# Designing a minibinder against ribosomal protein uL6

The target is the large ribosomal subunit protein uL6.

Target sequence: MSRIGKLPVSITKGVKVELKDDKVIVSGPKGTLEQKLRPEVTVSVDGNNVVVTRKDDTRPSKEMHGLYRVLINNMVTGVSTGFTKKLELVGVGYKAEIKKDMLVLSLGFSHQIYFKTPAEIKVEVPAPTNISISGSDKELVGQVAAKIRSFRPPEPYQGKGVKYENEVIRRKEGKAAGK

Starting design, a 76-residue minibinder: MIRFRIRVGGLFPLDVEIEFRELEEGDNIVMFLIIYVERLSDEPDPEVERLADEIIEALIEIYERIQEELRRRNRQ

The predicted pose of the binder on its target:
């Protein structure tokens, strides 16, 4: 593969990409993200595109090249439209609420769980069994969602627990269609 | 990760466990605050709820100070 042989990252409307020393800074309507650059890659802005170039064809440089292209693309998307993960609580008496700017979970334990995230993440509870996690940083949104799910992962037969909105846990589709 | 437990024994049947969960996000460090609150009495008790709220608010304040310091270090 050539140093420039990969597809460039398009800069969408309202997004600004700046290069400072060893950082790329991506700004947009939903915020600003920074990413420190590893020595294996070089980043440049060419018109409305961000071009990621690897230093050489070594395995570390190829891995970093692919990683940084994905990271920068996610940064552009994150500051423009944002990322959202949605969770569903399955189980009798399981509920979520927002209290004092914290997520409060009742998941059938003898204790409640209060969960506070960095300000960059917005956690909402549109209904007592639904949690919406949003932010500009895709990895952080994913990690917050994964952490919340980990408090009580879905069990394999009835699906009780905290699941991703579209997560398939059991063979309910054959039974749901017939029942 | 920093984890510790506050046991309020005697007349206040309240058990609180706290976790400050540190995560690496690229070259940055971010932190979650998780508070596990168990009420050991069968009936609601306004004094226990008031104490739980005071503990939670104090922990939020500590968390916010840690977050500000992490942001300063991440900018360096």
């Amino acid at each position: 593969m050539s140093r420039i042989g990969k597809l460039p990252v398009s800069i969408t409307k309202g997004v600004k990409v700046e290069l400072k020393d060893d950082k790329v800074i991506v700004s947009g309507p939903k915020g600003t993200l920074e990413q420190k650059l590893r020595p294996e890659v070089t980043v440049s802005v060419d018109g409305n595109n961000v071009v990621v170039t690897r230093k050489d064809d070594t395995r570390p440089s190829k891995e970093m090249h692919g990683l940084y292209r994905v990271l920068i693309n996610n940064m552009v998307t994150g500051v423009s439209t944002g990322f959202t993960k949605k969770l569903e609580l399955v189980g009798v008496g399981y509920k979520a609420e927002i209290k004092k700017d914290m997520l409060v979970l009742s998941l059938g334990f003898s204790h409640q769980i209060y969960f506070k995230t960095p300000a960059e993440i917005k956690v909402e509870v549109p209904a007592p069994t639904n949690i919406s996690i949003s932010g500009s940083d895709k990895e952080l949104v994913g990690q917050v969602a994964a952490k919340i799910r980990s408090f009580r992962p879905p069990e394999p037969y009835q699906g009780k627990g905290v699941k991703y909105e579209n997560e398939v846990i059991r063979r309910k589709e054959g039974k749901a269609a017939g029942k | 990760m920093i984890r510790f437990r506050i046991r309020v024994g005697g007349l206040f049947p309240l058990d609180v466990e706290i976790e400050f969960r540190e995560l690496e996000e690229g070259d940055n460090i971010v932190m979650f605050l998780i508070i596990y609150v168990e009420r050991l009495s069968d009936e609601p008790d306004p004094e226990v709820e008031r104490l739980a709220d005071e503990i939670i608010e104090a922990l939020i304040e500590i968390y916010e100070r840690i977050q500000e310091e992490l942001r300063r270090r991440n900018r360096q």

Every structure here, and every verdict on binding, is a computer prediction and not a laboratory measurement.

## 1. E19M, L23K, F32L, I56F

The starting design is our first template. On its strand 2, E19 sits at the margin of the target's K147, and L23 rests against the target's Q143. On strand 3, F32 covers F115, P118, L140, V144 and K147. On the helix, I56 leans on Y114. The mutant changes all four.

Mutant E19M, L23K, F32L, I56F: predicted target binding is greatly diminished, so the template stays. M19 now lies against K147, K23 forms a salt bridge with D137, and F56 still meets Y114. L32 keeps only F115 and K147. The new salt bridge evidently doesn't rescue the mutant, but with four edits together we can't say which one does the damage.

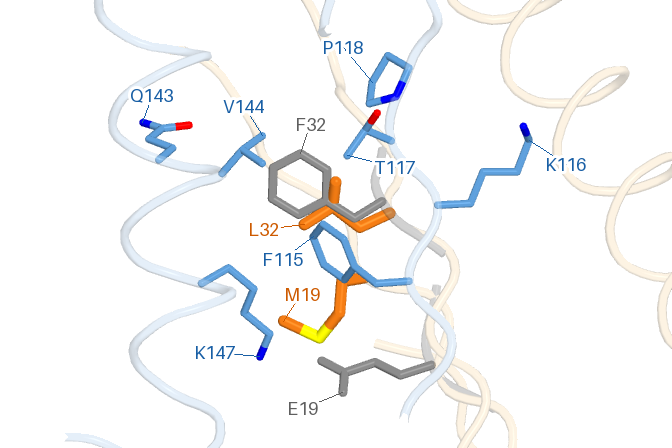
Close-up of F32L and E19M, with the old side chains gray, the new ones orange, and target residues including F115, P118, V144 and K147 blue. Throughout, dashed lines are the polar contacts of just the one model drawn; only those that persist from model to model count as bonds in the text.

## 2. I34N, Y36W, V37S, R75T

Three of these edits fall on strand 3, which runs along the target. I34 sits against the target's F115 and F151, and Y36 against H111 and I113. V37 touches Y114 and shares a backbone hydrogen bond with Q112. R75, near the end of the helix, has at most a marginal contact with K23.

It seems that this variant is predicted to bind the target far less strongly than the template, which we keep. The model finds no placement it trusts, so there are no new contacts to read. A likely problem is N34, which puts a polar side chain where the target offers two phenylalanines.

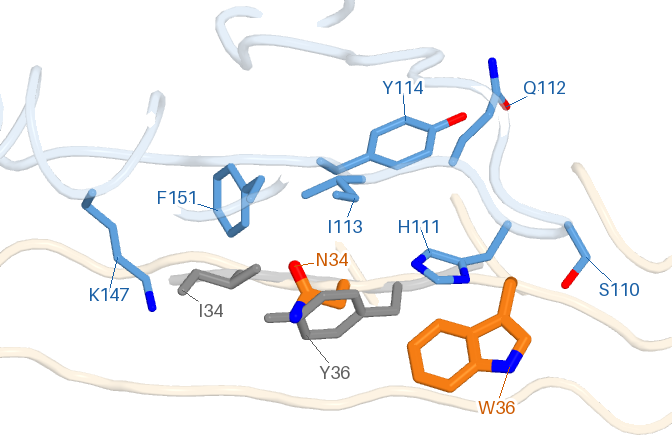
Close-up of I34N and Y36W, with the variant laid onto the earlier design's pose, near the target's H111, I113 and F151.

## 3. E24R, E25A, L33A, Y63R

E24 lies at the edge of the target's Q143. E25, also on strand 2, touches D137 and has the like charges of D137 and E139 close by. L33 shares a backbone hydrogen bond with K116. Y63, on the helix, covers K116 and T117 and hydrogen-bonds to the backbone of T117.

Judged against the template, the variant's predicted hold on the target is looser, and the template stands. A25 escapes the like charges and settles on L140, and A33 keeps its backbone bond. R63, though, has no steady contact left. Its positive charge probably sits poorly beside K116, although the other edits may share the blame.

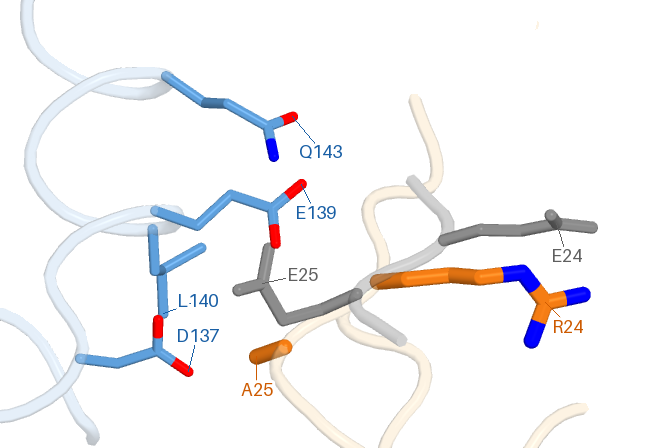
Close-up of E25A and E24R beside the target's D137, E139, L140 and Q143.

## 4. M31F, L33M, I34A, Y36F

This mutant works entirely along strand 3. M31 only grazes the target's P118. L33, I34 and Y36 are as before: a backbone bond to K116, a seat against F115 and F151, and a seat against H111 and I113.

The predicted grip of this variant on the target loosens, and the template remains. F36 keeps its old neighbors and adds F151, while M33 gains contact with K116. A34, however, reaches only F151. A plausible cost is size: alanine is too small to fill the space isoleucine fills against F115.

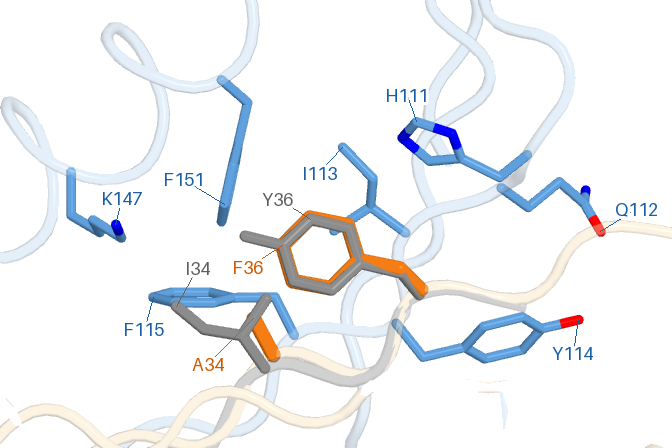
Close-up of Y36F and I34A among target residues including H111, I113, F115 and F151.

## 5. L33I, Y36R

The same template now takes just two edits. L33 offers the target's K116 its backbone bond, and Y36 lies against H111 and I113.

The L33I, Y36R change seems to help, by prediction, and this mutant becomes the new template. I33 keeps the backbone bond and adds side-chain contact with K116. R36 keeps H111 but gives up I113. Elsewhere E19 gains a salt bridge with K147, while Y63 loses its hydrogen bond to T117. Gains and losses are mixed, so the contacts don't really explain the improvement.

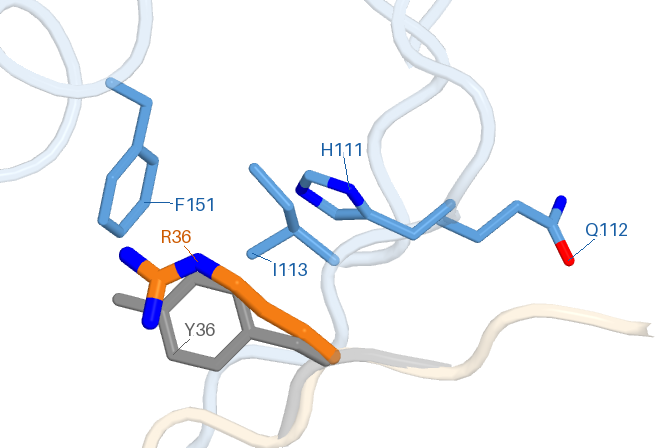
Close-up of Y36R near the target's H111, Q112, I113 and F151.

## 6. E25K, R39H, D53K, R71Y

In the new template, E25 touches the target's L140 with the like charges of E120 and D137 nearby. R39, on strand 3, hydrogen-bonds to Q112. On the helix, D53 forms a salt bridge with K99, and R71 forms one with E120.

Given these four edits, the variant is expected to fall far short of the template in binding the target. The template is unchanged. K25 does what charge would suggest, forming salt bridges with D137 and E139, and Y71 still bonds to E120. But H39 and K53 lose steady contact. K53 probably hurts, since it turns an attraction to K99 into a repulsion.

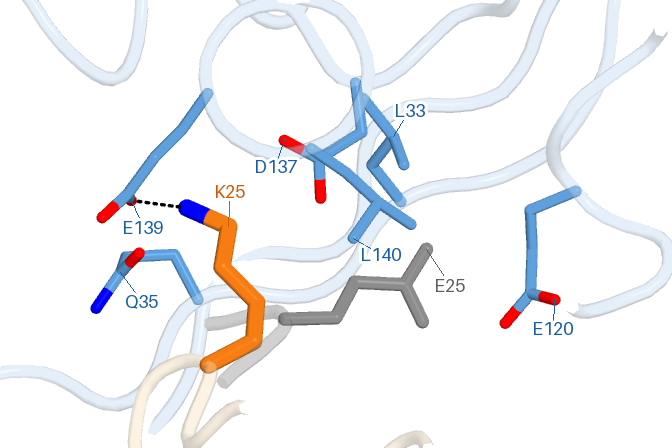
Close-up of E25K near the target's E120, D137, E139 and L140.

## 7. M31A, F32T, E57L, R75K

M31 again just brushes the target's P118. F32 spreads over F115, T117, P118, L140 and V144. E57, on the helix, holds a salt bridge with K100, and R75 has no steady contact.

Mutant M31A, F32T, E57L, R75K: predicted binding is strongly diminished, and we keep the template. As with the second mutant, the model can't place this one confidently. Without a trusted pose, the cause stays open.

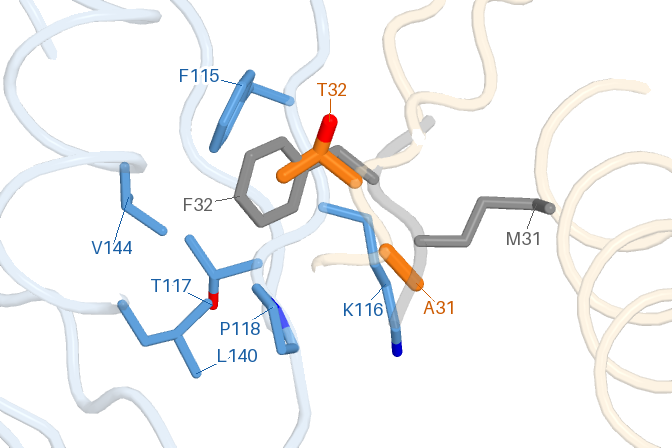
Close-up of F32T and M31A near target residues including F115, P118, L140 and V144.

## 8. E25H, I33L, A52R, I60Q

E25 still sits among the target's acids, E120 and D137, while touching L140. I33 has its backbone bond and side-chain contact with K116. A52, on the helix, touches nothing steadily. I60, further along, covers M102 and K116. Note that I33L restores the original leucine.

It seems that this variant binds the target more strongly than the template, as far as the model can tell, and it takes over as template. H25 hydrogen-bonds to D137 and lies against E139 and L140. L33 keeps both K116 contacts. Q60 stays on M102 and hydrogen-bonds to the backbone of K100, while R52 lands near the like charge of K99. A reasonable inference is that H25 replaces a repulsion with an attraction, though four edits arrive together.

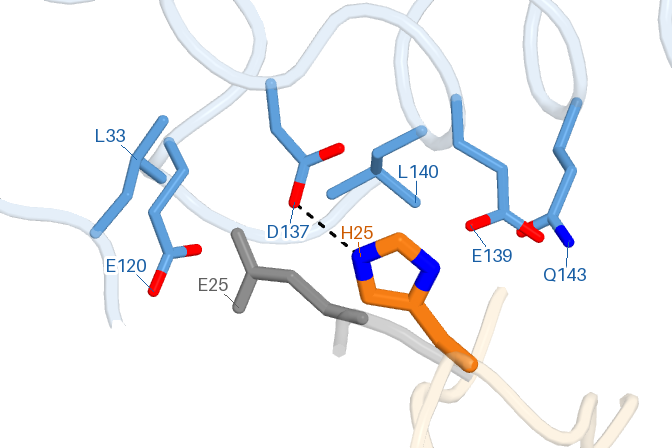
Close-up of E25H near target residues including E120, D137, E139 and L140.

## 9. D27G, M31A

Both old residues are marginal. D27, in a loop, sits at the fringe of the target's K36, and M31 at the fringe of P118.

Judged against the template, this variant's predicted hold is looser, so it isn't carried forward. A31 still grazes P118, but G27 touches nothing. Losing a negative charge beside the positive K36 may be part of the cost.

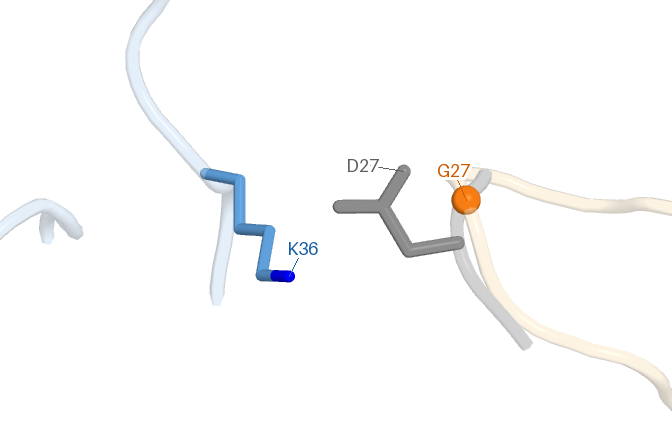
Close-up of D27G beside the target's K36.

## 10. E38H, E57A

E38, on strand 3, hydrogen-bonds to the target's S110 and lies against S110 and H111. E57 is now only at the edge of K100.

The predicted grip neither tightens nor loosens appreciably, and the template stays. H38 keeps H111 but loses S110, and A57 has no steady contact. R39 picks up a backbone bond with S110, which may offset the loss.

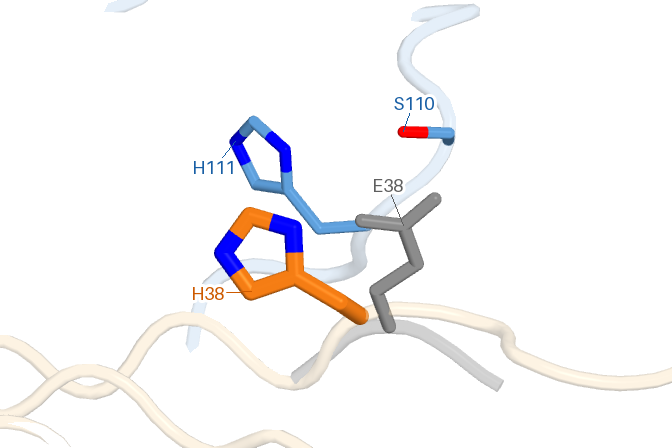
Close-up of E38H beside the target's S110 and H111.

## 11. L33F, Q60R

L33 contacts the target's K116 through backbone and side chain. Q60 lies on M102 and bonds to the backbone of K100.

This change seems to hurt badly, according to the model, and the template holds. F33 retains both K116 contacts. R60 stays on M102 and trades its hydrogen bond for a salt bridge with D101. The binder's E64 now sits near D101 as well, and that like-charge pair is one possible cost.

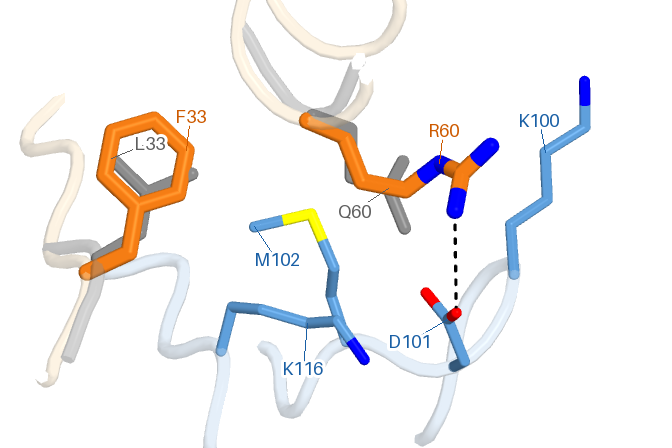
Close-up of L33F and Q60R near the target's K100, D101, M102 and K116.

## 12. M31H, E38K

M31 skims the target's P118, and E38 has its hydrogen bond to S110 plus contact with S110 and H111.

Given M31H and E38K, the variant is expected to fall short of the template in binding the target. The template remains. H31 changes little at P118. K38 still touches S110 and H111 but loses the hydrogen bond, and this time no new backbone bond appears nearby to make up for it.

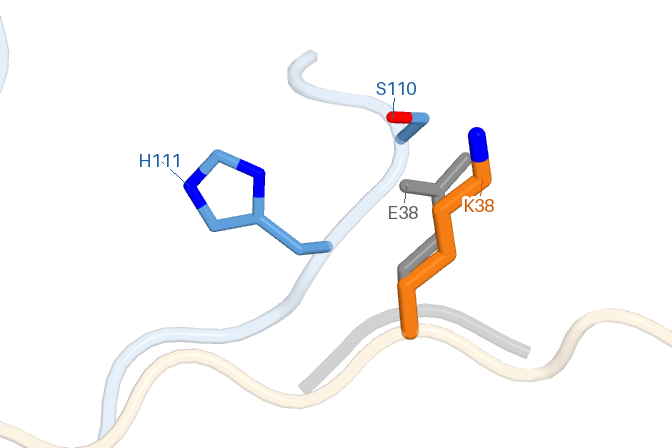
Close-up of E38K beside the target's S110 and H111.

## 13. E24N, I56A

E24 is at the edge of the target's Q143, and I56 rests on Y114.

Mutant E24N, I56A: target binding is diminished, in the model's estimate, and the template stays. N24 gains a hydrogen bond to Q143 through its backbone, and R52 now reaches Q112 and Y114. A56 still touches Y114, but with a smaller side chain, which may give that ring too little cover.

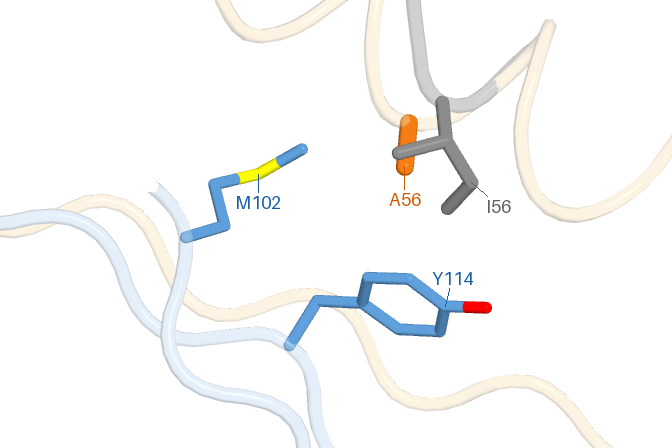
Close-up of I56A near the target's M102 and Y114.

## 14. F32E, I34V

F32 covers the target's F115, T117, P118, V144 and K147. I34 sits against F115 and F151.

It seems that this variant binds about as strongly as the template, again by prediction, and it isn't carried forward. V34 keeps both phenylalanines. E32 keeps only F115, a surprisingly cheap loss. E19 regains its salt bridge with K147, and L23 returns to L140 and Q143, so these gains may balance it.

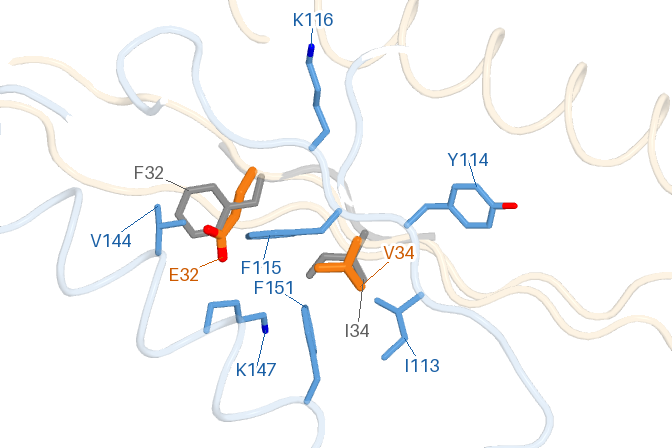
Close-up of F32E and I34V among target residues including F115, V144, K147 and F151.

## 15. I34L, R36Q

I34 is in its usual place against the target's F115 and F151, and R36 lies on H111.

Judged against the template, the variant's predicted hold is much looser, so the template stays. Yet L34 touches the same two phenylalanines, and Q36 even adds a hydrogen bond to H111. The contacts don't explain this result.

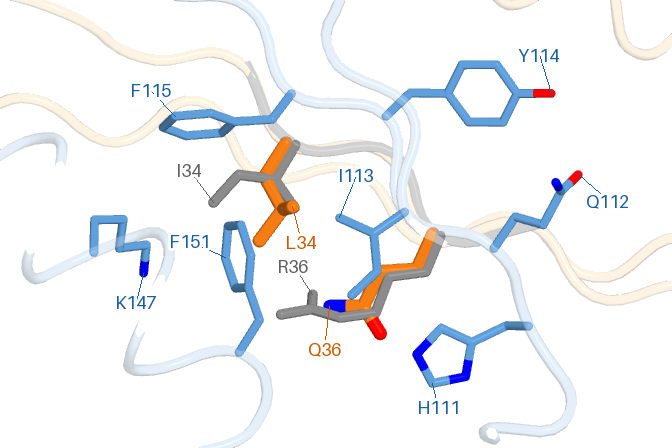
Close-up of I34L and R36Q near target residues including H111, F115 and F151.

## 16. L33I, R36G, I56Q, R75Y

L33 contacts the target's K116, R36 lies on H111, I56 rests on Y114, and R75 is free of steady contact.

The predicted grip of this variant loosens severely, and the template is kept. The model again offers no trustworthy pose. G36 has no side chain to cover H111, which may matter, but four edits are in play.

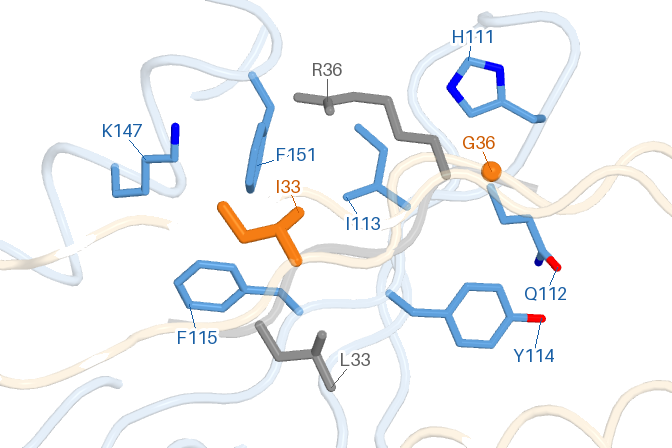
Close-up of L33I and R36G near target residues including H111, Y114, F115 and K116.

## The final design

The best design overall is the eighth mutant. It differs from the start by E25H, Y36R, A52R and I60Q, and is predicted to bind better than the start.

Final design: MIRFRIRVGGLFPLDVEIEFRELEHGDNIVMFLIIRVERLSDEPDPEVERLRDEIIEALQEIYERIQEELRRRNRQ

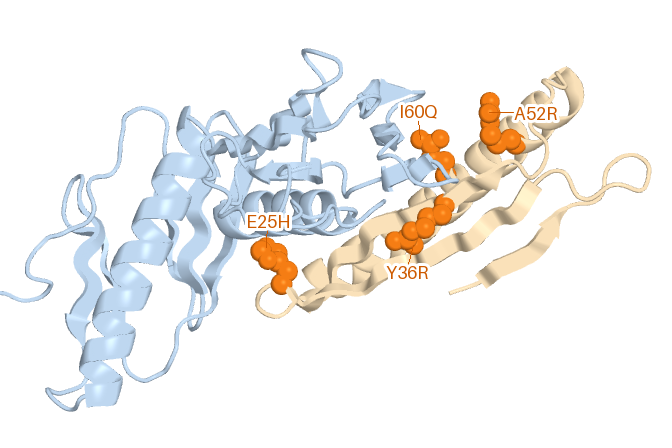
The whole final complex, with the target pale blue, the binder pale orange, and the side chains that differ from the start as orange spheres.

## What this target wants from a binder

The predictions favor a strand laid along the target's 112–116 stretch, with binder residues 33, 35 and 37 sharing backbone bonds with K116, Y114 and Q112. At 33, isoleucine and leucine both appear in improved designs, while variants with alanine, methionine or phenylalanine lose ground.

Position 34 favors a mid-sized greasy side chain against F115 and F151. Isoleucine serves, and valine appears in a tie. Asparagine, alanine and leucine all sit in weaker variants. Position 36, over H111, favors arginine; every other residue tried there after it came in does much worse, always in company.

At 25, near D137 and E139, histidine looks best. Lysine's failure, in a crowded mutant, warns that opposite charge alone may not be enough. On the helix, the predictions favor isoleucine at 56 against Y114, glutamine at 60 near K100 and M102, and tyrosine at 63 over K116 and T117.

Position 32 stays uncertain: phenylalanine covers the most surface, yet glutamate ties. What to avoid, most plausibly, is positive charge beside K99 or K116, and polar side chains facing the phenylalanines at 34. Nearly all of this comes from edits made together, so each lesson is a lead to test singly.